# Helix-mediated recognition of a Brassica F-box associated domain by a designed minibinder

The target is an F-box associated domain-containing protein from Brassica, and the sequence shown may be one domain of it. F-box proteins commonly serve as the substrate-recognition parts of ubiquitin ligases.

Target sequence: MLISKRCVNECVVDDVLYSHDRVMNTLRAYDPNQKSWRVVEGVEELLARTICSDWSYTVRYGGNLALLFRRPGEIWCAEISLERRLGGEIWGKLSGVIRF

The site is largely a face of β-strands. Tyr57, Val59, Tyr61, Ala66, Leu68, Ile75, Cys77, Val97, Ile98 and Phe100 give it a greasy, partly aromatic surface, while Arg70 and Glu79 add opposite charges. Arg6, Cys7 and Trp55 lie in loops at its edge.

The binder is a 94-residue helical minibinder.

Starting binder sequence: SSKELRKALRKAAKELAKAAKKVAKFVAKYGYKVNAPGFIKEMEKKLKKIAKELVRISDLAEELGDEDLKWDVLFLMVAHYGVKKPVKELKANQ

Predicted starting complex, target first:
């Protein structure tokens, strides 16, 4: 097969579809009941570090999300934990990070 | 070539698996709150060597446009994070 169908900016964690919108520089969670995307709060500073990255991948890591991205001279892996709050908000928190 | 890079990636995967086994056995036997500077230094050295190889393979896979290889390297980088995380915890408890 000449073309991969995998989406580098999307993954599913605990039955929720997440997408890293690299144009708007947001992490979004899809709500299938409302058929709409909701911005994940609390990760803005982390996502700011992905601006101008050569590439970025978003994958499941256990019950969390792993964001891997390439900056000049460095590659990072950042683990984001996710918390659903009563108001329907989803909050992300940087729970671990390494530079390769 | 992609074939040579896949061979290098398999070698890196084997080295990571060895490191993962050593870390898992160490933590299972001694826990995280133990004074083990020699073990930590050994694991950091091994993981650093593996990380350098993964970065090299990643950069070359990107240059070749080999998307399947890029994903294979990415998943091994995630595994590397999974081994480095407990080593960092051991170090933090010194």
């Amino acid at each position: 097969m000449l073309i991969s169908k995998r989406c580098v900016n999307e993954c599913v964690v605990d039955d929720v579809l997440y997408s890293h919108d690299r144009v708007m520089n947001t992490l979004r969670a899809y709500d299938p009941n409302q058929k709409s995307w909701r911005v994940v709060e609390g990760v803005e500073e982390l996502l700011a570090r992905t601006i101008c990255s050569d590439w970025s991948y978003t994958v499941r890591y256990g019950g969390n999300l792993a964001l891997l991205f390439r900056r000049p001279g460095e590659i990072w892996c950042a683990e984001i934990s996710l918390e659903r709050r009563l108001g329907g908000e989803i909050w992300g928190k940087l729970s671990g990070v390494i530079r390769f | 070539s992609s074939k040579e890079l896949r061979k290098a990636l398999r070698k890196a995967a084997k080295e990571l698996a060895k490191a993962a086994k050593k870390v898992a056995k160490f933590v299972a036997k001694y826990g995280y709150k133990v004074n083990a500077p020699g073990f930590i230094k050994e694991m950091e050295k091994k993981l650093k060597k593996i990380a350098k190889e993964l970065v090299r393979i990643s950069d070359l896979a990107e240059e070749l446009g080999d998307e399947d290889l890029k994903w294979d390297v990415l998943f091994l980088m995630v595994a590397h994070y999974g081994v480095k995380k407990p080593v960092k915890e051991l170090k933090a408890n010194q």

Helices 2 and 3 form its interface. On helix 2, Ala51 and Val55 meet target Phe100, and Asp59 forms a salt bridge with target Arg70. On helix 3, Trp71, Leu74, Met77, Val78 and Tyr81 cover much of the strand face, and Lys85 pairs with target Glu79. Structures and effects alike are computed by a prediction model, not measured, and real binding may differ. Each variant is compared with the parent, the best design so far.

## 1. L74A

Leu74 sits on helix 3 of the binder, against target Tyr57 and Leu68. The mutation L74A trims this side chain to a single methyl group.

Predicted affinity is essentially unchanged, and the parent is kept. Ala74 still touches Tyr57 but no longer reaches Leu68, while the neighboring binder residue Val78 picks up target Ala66. That new contact may offset part of the loss.

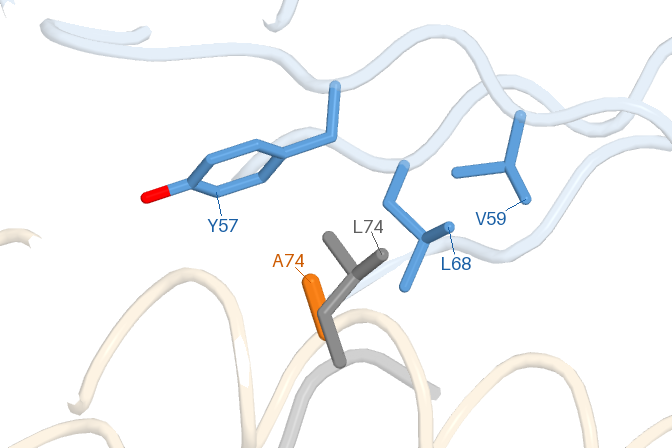
Close-up of L74A, with the old side chain gray, the new one orange and target residues Tyr57, Val59 and Leu68 blue. Each close-up shows one of several predicted models, with close polar atoms joined by dashes; only those that persist from model to model count as bonds in the text.

## 2. E67K/K85G

Both mutations fall on helix 3. Glu67 lies at the fringe of the interface, just within reach of target Arg6, and Lys85 forms a salt bridge with target Glu79. E67K reverses a charge; K85G removes a side chain altogether.

Computed binding goes down sharply, so the parent stays. The model no longer places the two residues reliably against the target. A likely reason is electrostatic: one mutation brings positive charge near Arg6 and the other gives up the partner of Glu79. The pair does not show which matters more.

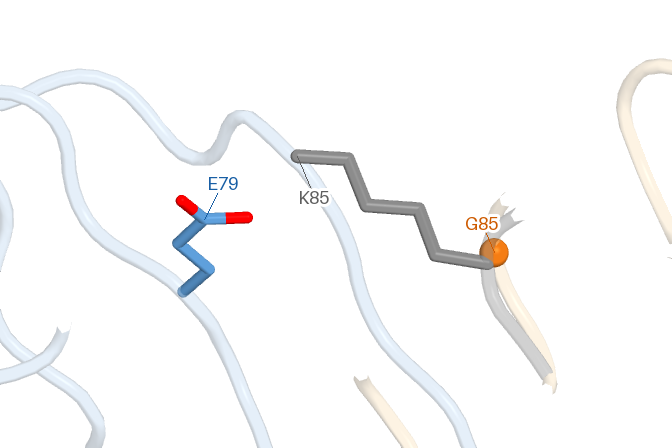
Close-up of K85G, with the variant laid onto the parent's pose and target residue Glu79 drawn.

## 3. V78Y

Val78, on helix 3, nestles against target Tyr61 and Leu68. V78Y replaces this compact side chain with a large aromatic one bearing a hydroxyl.

The mutation is predicted to diminish binding strongly, and the parent carries on. No dependable placement of Tyr78 emerges. The added bulk probably does not fit where valine did.

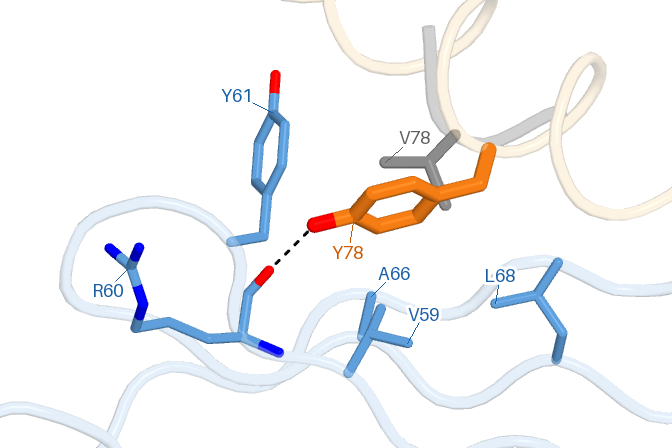
Close-up of V78Y, with target residues Val59, Arg60, Tyr61, Ala66 and Leu68 drawn.

## 4. L76Q

Leu76 is on helix 3 but makes no consistent contact with the target. L76Q swaps a nonpolar side chain for a polar one of similar size.

Predicted affinity falls steeply, leaving the parent in place. The model loses confidence in the position of residue 76 relative to the target. The contacts do not explain this result, since the parent's leucine has none to lose.

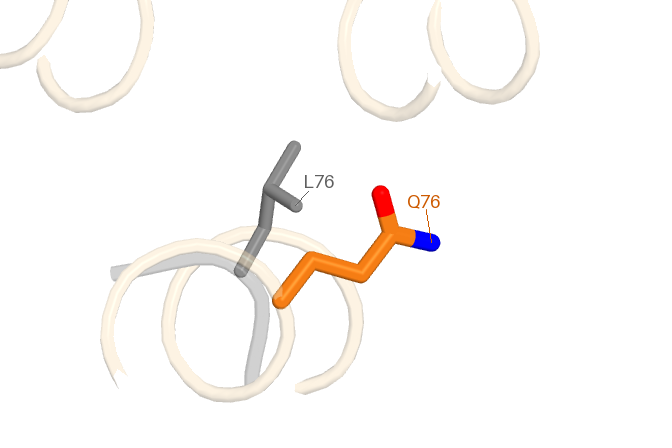
Close-up of L76Q, with the variant laid onto the parent's pose and no target residue near enough to be drawn.

## 5. D59N

Asp59, on helix 2, forms a salt bridge with target Arg70. D59N keeps the approximate size of the side chain but removes its negative charge.

There is no meaningful change in computed binding, and the parent is retained. Asn59 only grazes Arg70, and the salt bridge is gone. This ion pair therefore seems to add little to the predicted affinity.

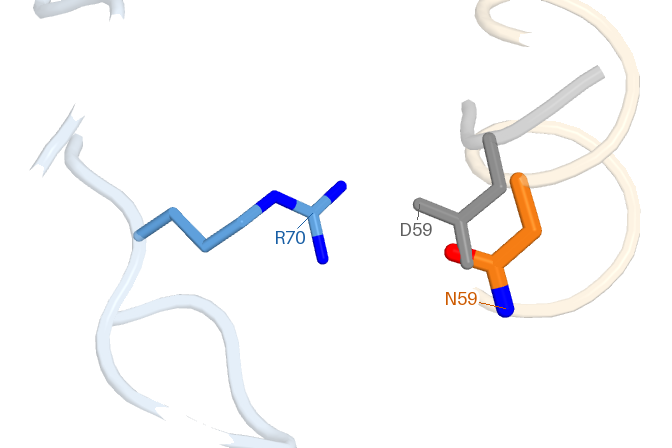
Close-up of D59N, with target residue Arg70 drawn.

## 6. S58L

Ser58 is the helix 2 neighbor of Asp59, lying at the margin of target Trp55 and Ile75. S58L puts a larger, nonpolar side chain there.

The mutation is predicted to boost binding, and S58L is carried forward in a new parent. Leu58 now rests firmly against Ile75, and Val78 of the binder also gains target Ala66. A greasy side chain probably suits Ile75 better than the small, polar serine.

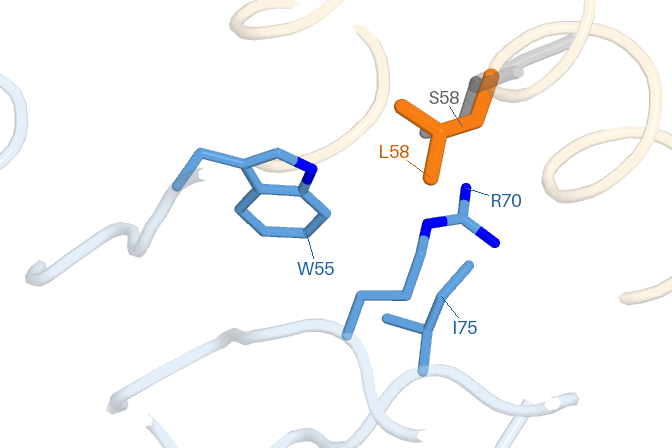
Close-up of S58L, with target residues Trp55, Arg70 and Ile75 drawn.

## 7. M77R

In the new parent, Met77 on helix 3 lies against target Ile75 and Phe100. M77R exchanges its flexible, nonpolar side chain for a long, positively charged one.

Computed binding drops heavily, and the parent with Leu58 remains. Arg77 has no reliable position against the target. Placing a charge beside two nonpolar residues is the probable cost.

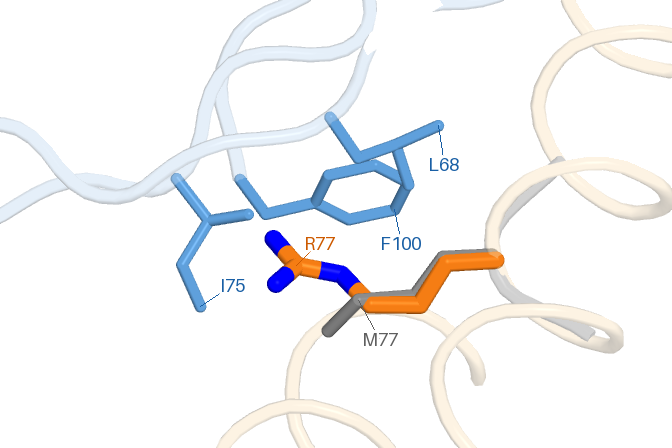
Close-up of M77R, with the variant laid onto the parent's pose and target residues Leu68, Ile75 and Phe100 drawn.

## 8. Y81R

Tyr81 is a broad contact on helix 3. It touches target Tyr61, Cys77, Glu79, Gly96, Val97 and Ile98, and hydrogen-bonds to Glu79. Y81R replaces the aromatic ring with a charged chain.

Predicted affinity falls by a large margin, and the parent is unchanged. Arg81 does form a salt bridge with Glu79 and a hydrogen bond to the backbone of Cys77, but contact with Gly96 and Val97 disappears. Elsewhere, Val78 loses Ala66 and Lys88 loses its hydrogen bond to the backbone of Val97. The new polar contacts apparently do not repay the lost aromatic surface.

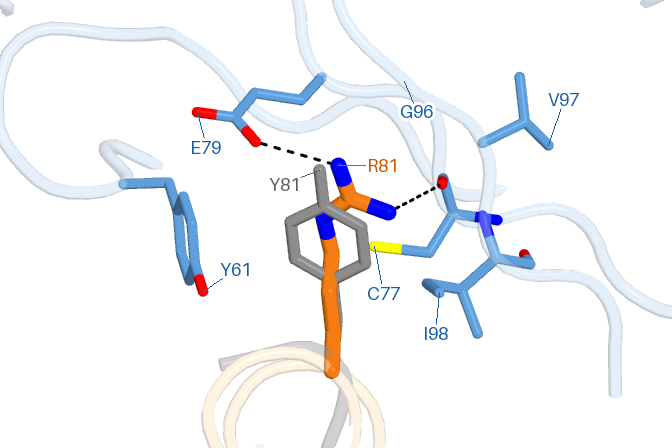
Close-up of Y81R, with target residues Tyr61, Cys77, Glu79, Gly96, Val97 and Ile98 drawn.

## 9. G82Y

Gly82, next to Tyr81 on helix 3, has only a slight brush with target Tyr61. G82Y adds a large aromatic side chain where there was none.

This variant is predicted to diminish binding greatly, so the parent holds. Tyr82 does settle against Tyr61, yet the extra contact brings no benefit. Its bulk may crowd a spot that suits glycine.

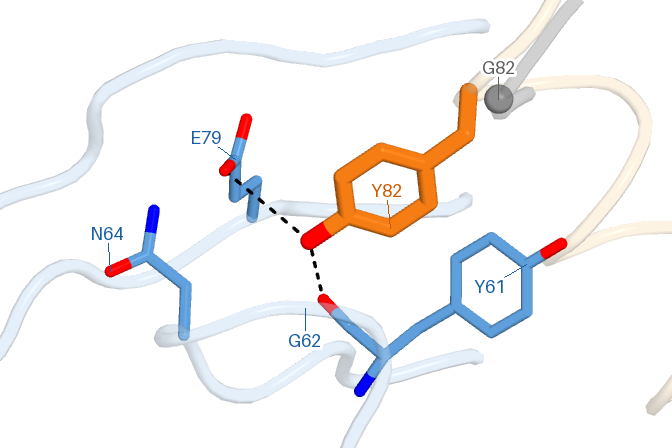
Close-up of G82Y, with target residues Tyr61, Gly62, Asn64 and Glu79 drawn.

## 10. D59Y/V78A

Asp59 on helix 2 is paired with target Arg70, while Val78 on helix 3 touches target Val59, Tyr61, Ala66 and Leu68. D59Y trades charge for an aromatic ring, and V78A shortens a nonpolar side chain.

Computed binding stays level, and the parent is kept. Tyr59 merely skims Arg70 and Gly73, and Ala78 has only marginal contact with Val59, Leu68 and Cys77. Binder Met77 loses Ile75, Lys85 gains Tyr61, and Glu62 comes near the like charge of target Asp54. Gains and losses may cancel, but the separate effects cannot be told apart.

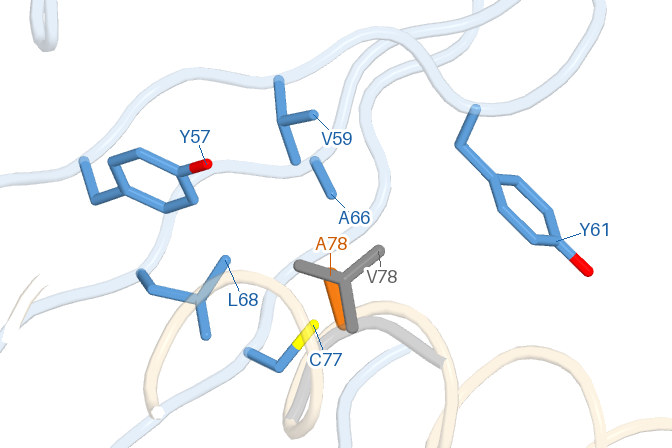
Close-up of V78A, with target residues Tyr57, Val59, Tyr61, Ala66, Leu68 and Cys77 drawn.

## 11. W71R

Trp71, on helix 3, spreads over target Arg6, Val8, Trp55 and Tyr57. W71R replaces the large aromatic side chain with a positively charged one.

Predicted affinity hardly moves, and the parent stays. Arg71 keeps only Tyr57. Nearby, binder Lys70 moves onto Trp55, while Asp72 gives up a salt bridge with Arg6. The tryptophan's many contacts thus seem to be worth less than their number suggests.

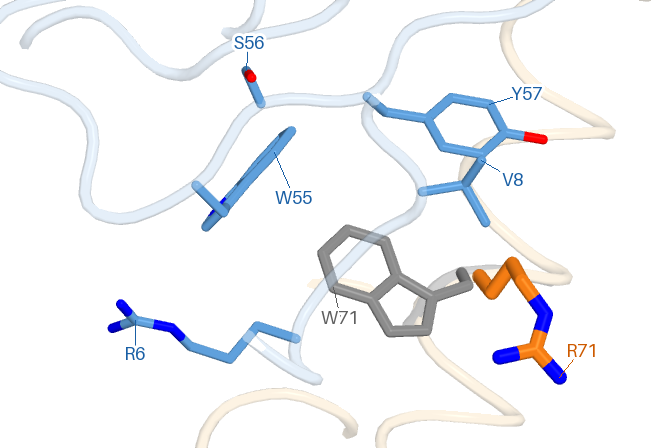
Close-up of W71R, with target residues Arg6, Val8, Trp55, Ser56 and Tyr57 drawn.

## 12. A51G/K85P

Ala51 on helix 2 touches target Phe100, and Lys85 on helix 3 forms a salt bridge with Glu79. A51G removes a methyl group, while K85P puts proline within a helix.

Computed binding goes down severely, and the parent is retained. Neither new residue is placed with confidence. Proline commonly disrupts helices and cannot replace the lysine's charge, which makes it a plausible cause, though A51G is not ruled out.

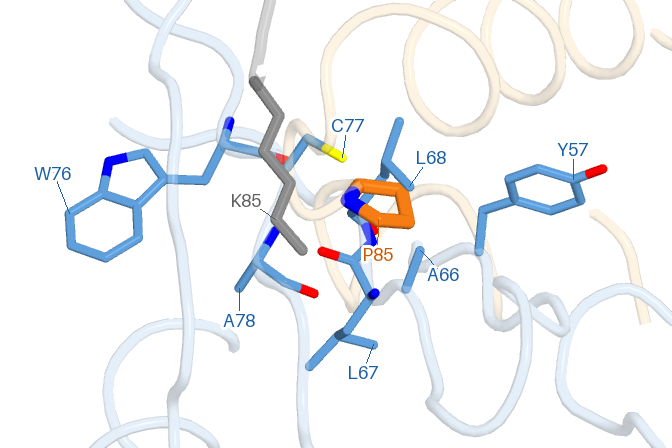
Close-up of K85P, with the variant laid onto the parent's pose and target residues Tyr57, Ala66, Leu67, Leu68, Trp76, Cys77 and Ala78 drawn.

## 13. V55W/H80M

Val55 on helix 2 contacts target Ile75 and Phe100; His80 on helix 3 also contacts Phe100. V55W brings in a much larger aromatic side chain, and H80M a flexible, nonpolar one.

The pair is predicted to diminish binding strongly, and the parent remains. Trp55 of the binder lies against target Gly73, Glu74 and Ile75 but leaves Phe100, which Met80 still touches and Lys84 now reaches. Other contacts vanish: Leu58 with Ile75, Asp72 with Arg6, and Leu74 with Leu68. The size of the tryptophan may disturb its surroundings, but the share due to H80M is unknown.

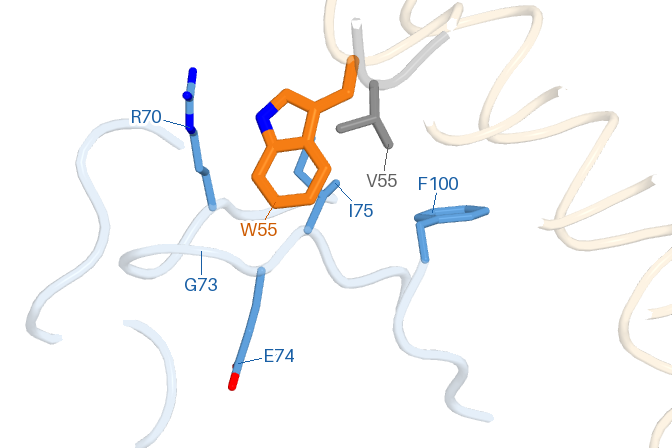
Close-up of V55W, with target residues Arg70, Gly73, Glu74, Ile75 and Phe100 drawn.

## 14. L74D

Leu74 on helix 3 now touches target Trp55, Tyr57 and Leu68. L74D replaces it with a shorter, negatively charged side chain.

Predicted affinity falls dramatically, and the parent is kept. The model gives Asp74 no trustworthy place at the interface. Since alanine at this position left the prediction level, the charge is a likelier culprit than the loss of size.

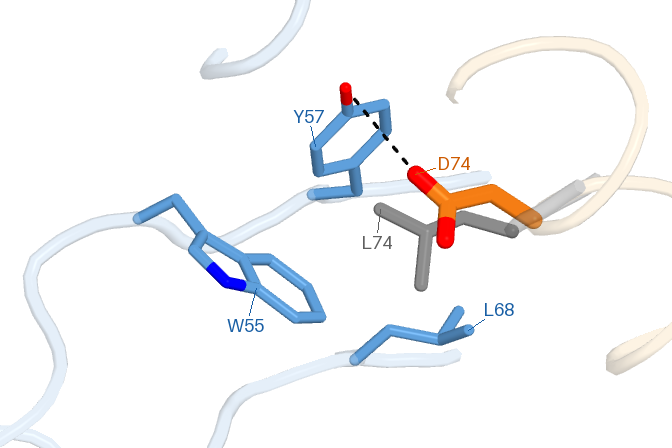
Close-up of L74D, with target residues Trp55, Tyr57 and Leu68 drawn.

## 15. F75L

Phe75, on helix 3, lies against target Tyr57 and Val59. F75L keeps the side chain nonpolar but removes its ring.

Computed binding is about the same, so the parent stands. Leu75 just reaches Val59. Lys70 gains Trp55 and Tyr57, and Asp68 takes over from Asp72 as the salt-bridge partner of Arg6. These shifts may make up for the smaller side chain.

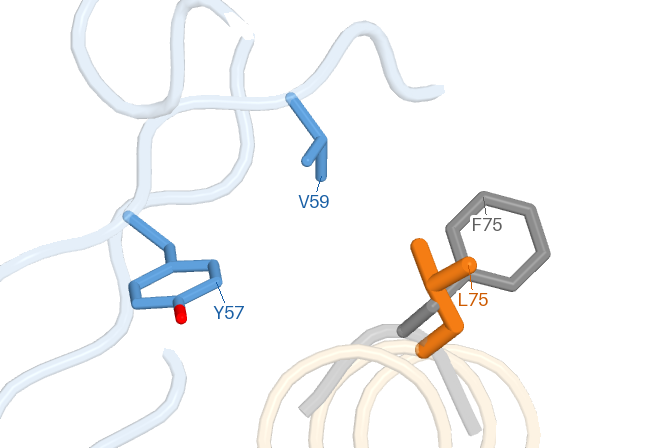
Close-up of F75L, with target residues Tyr57 and Val59 drawn.

## 16. A19L/W71R

Ala19 is on helix 1, away from any steady target contact, and Trp71 on helix 3 touches target Arg6, Val8, Trp55 and Tyr57. A19L enlarges a nonpolar side chain; W71R again exchanges an aromatic ring for a positive charge.

The predicted affinity shows no real difference, and the parent continues. Leu19 stays clear of the target, and Arg71 keeps only Val8. Lys70 moves onto Trp55 as Asp72 loses Arg6. With or without A19L, then, replacing Trp71 by arginine has little predicted effect.

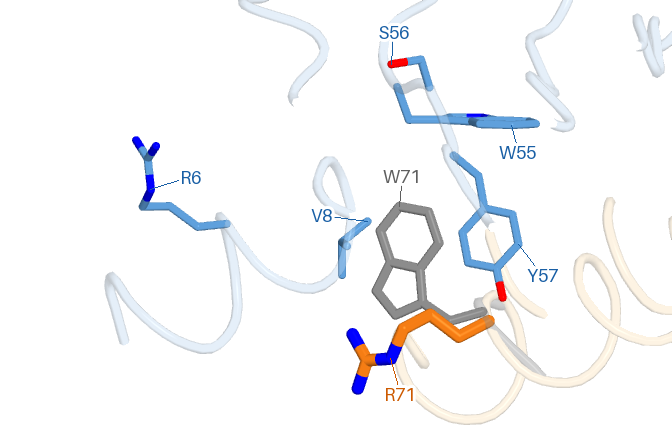
Close-up of W71R, here combined with A19L, with target residues Arg6, Val8, Trp55, Ser56 and Tyr57 drawn.

## 17. W71V/K88M

Trp71 again starts from its contacts with target Arg6, Val8, Trp55 and Tyr57. Lys88, farther along helix 3, hydrogen-bonds to the backbone of Val97. W71V installs a small nonpolar side chain, and K88M exchanges a charged one for a nonpolar one.

Computed binding goes up, and both mutations are carried forward in a new parent. Val71 has only faint contact with Cys7 and Tyr57, whereas Met88 lies against Ile98. Lys70 gains Trp55, and Asp72 loses Arg6. The match between methionine and isoleucine is a plausible source of the gain, but the two mutations are not separated.

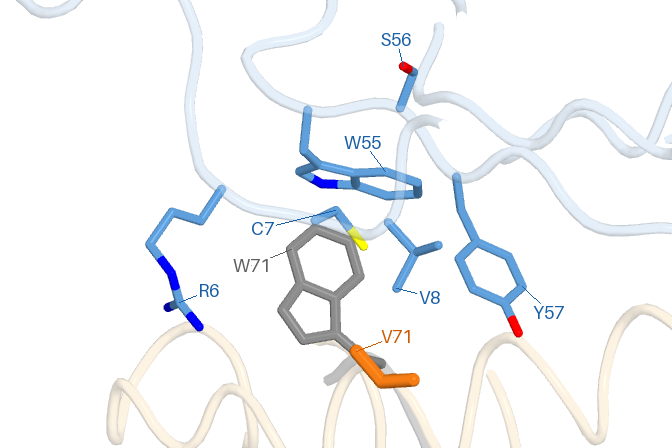
Close-up of W71V, with target residues Arg6, Cys7, Val8, Trp55, Ser56 and Tyr57 drawn.

## 18. G82R/K84L

Gly82 and Lys84 lie on helix 3, each at the edge of contact, with target Tyr61 and Ile98 respectively. G82R adds a long, charged side chain, and K84L makes its position nonpolar.

The combination is predicted to diminish binding, and the parent with Val71 and Met88 remains. Arg82 covers Tyr61 and Leu84 meets Ile98, but Tyr81 loses Gly96 and Val97. Bulk at residue 82 may disturb its tyrosine neighbor, although K84L could also contribute.

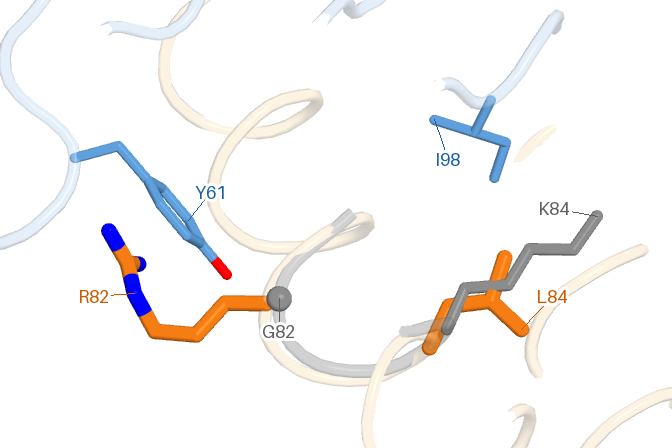
Close-up of G82R and K84L, with target residues Tyr61 and Ile98 drawn.

## 19. D59F/L74S

Asp59 on helix 2 forms its salt bridge with target Arg70, and Leu74 on helix 3 touches Trp55, Tyr57 and Leu68. D59F introduces an aromatic ring, while L74S introduces a small, polar side chain.

Predicted affinity falls, and the parent is retained. Phe59 lies against Arg70 and Ile75, but Ser74 keeps only Tyr57. Leu58 gains Trp55, and Val71 gains Arg6 and Tyr57, while Val78 loses Tyr61 and Leu68. Weaker nonpolar cover from helix 3 may outweigh the gains, though neither mutation can be singled out.

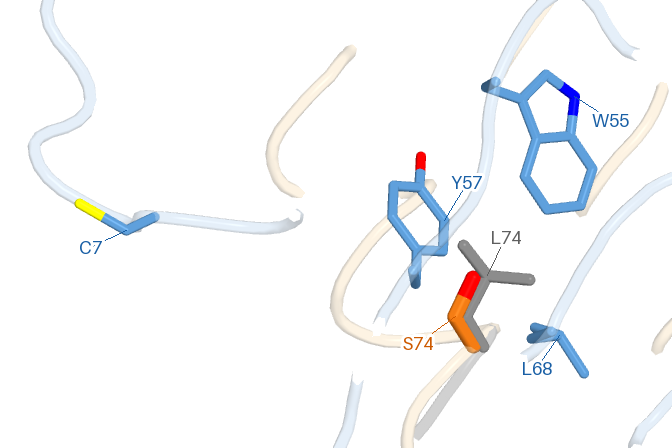
Close-up of L74S, with target residues Cys7, Trp55, Tyr57 and Leu68 drawn.

## Final design and what this target wants

The best design overall is the parent that carries S58L, W71V and K88M. Its predicted affinity is far above that of the starting design, and its interface is modelled with confidence.

Final binder sequence: SSKELRKALRKAAKELAKAAKKVAKFVAKYGYKVNAPGFIKEMEKKLKKIAKELVRILDLAEELGDEDLKVDVLFLMVAHYGVKKPVMELKANQ

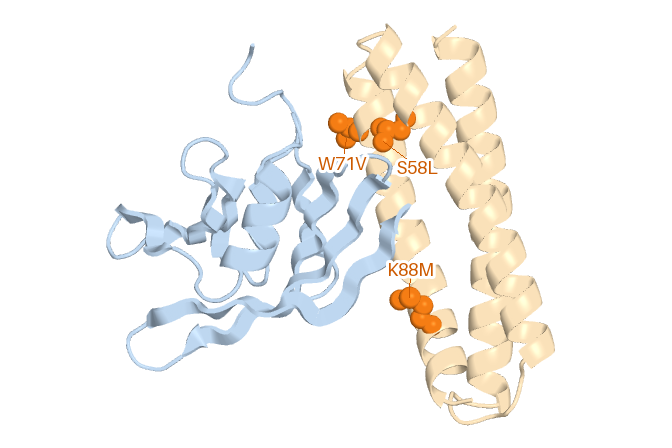
The whole final complex, with the target pale blue, the binder pale orange and the side chains that differ from the start shown as orange spheres.

The predictions favor a binder that covers the strand face with well-fitted nonpolar side chains and meets Glu79 at one end. Tyr81 is central: it combines broad contact with a hydrogen bond to Glu79, and arginine is a poor substitute. Met77 should stay nonpolar against Ile75 and Phe100. Position 74 also calls for a nonpolar side chain; alanine appears sufficient, aspartate does not, and serine is doubtful because it was tried only alongside D59F.

Size matters as well. Position 78 favors a small nonpolar residue and disfavors tyrosine. Glycine looks best at 82, where tyrosine is costly and arginine, tried with K84L, also accompanies a loss. On helix 2, leucine at 58 is the clearest single improvement, adding nonpolar contact with Ile75. Valine at 55 seems preferable to tryptophan, though that comparison includes H80M.

Charge needs more caution. Lys85 is worth keeping opposite Glu79, since both variants that lose it fare badly, but each carries a second mutation. The salt bridge from Asp59 to Arg70 appears dispensable by itself. Position 71 does not require tryptophan, and methionine at 88 is a reasonable choice against Ile98, although its benefit was seen only together with W71V. Finally, Leu76 should be left alone despite having no steady target contact: changing it to glutamine is predicted to be very costly, for reasons the contacts do not reveal.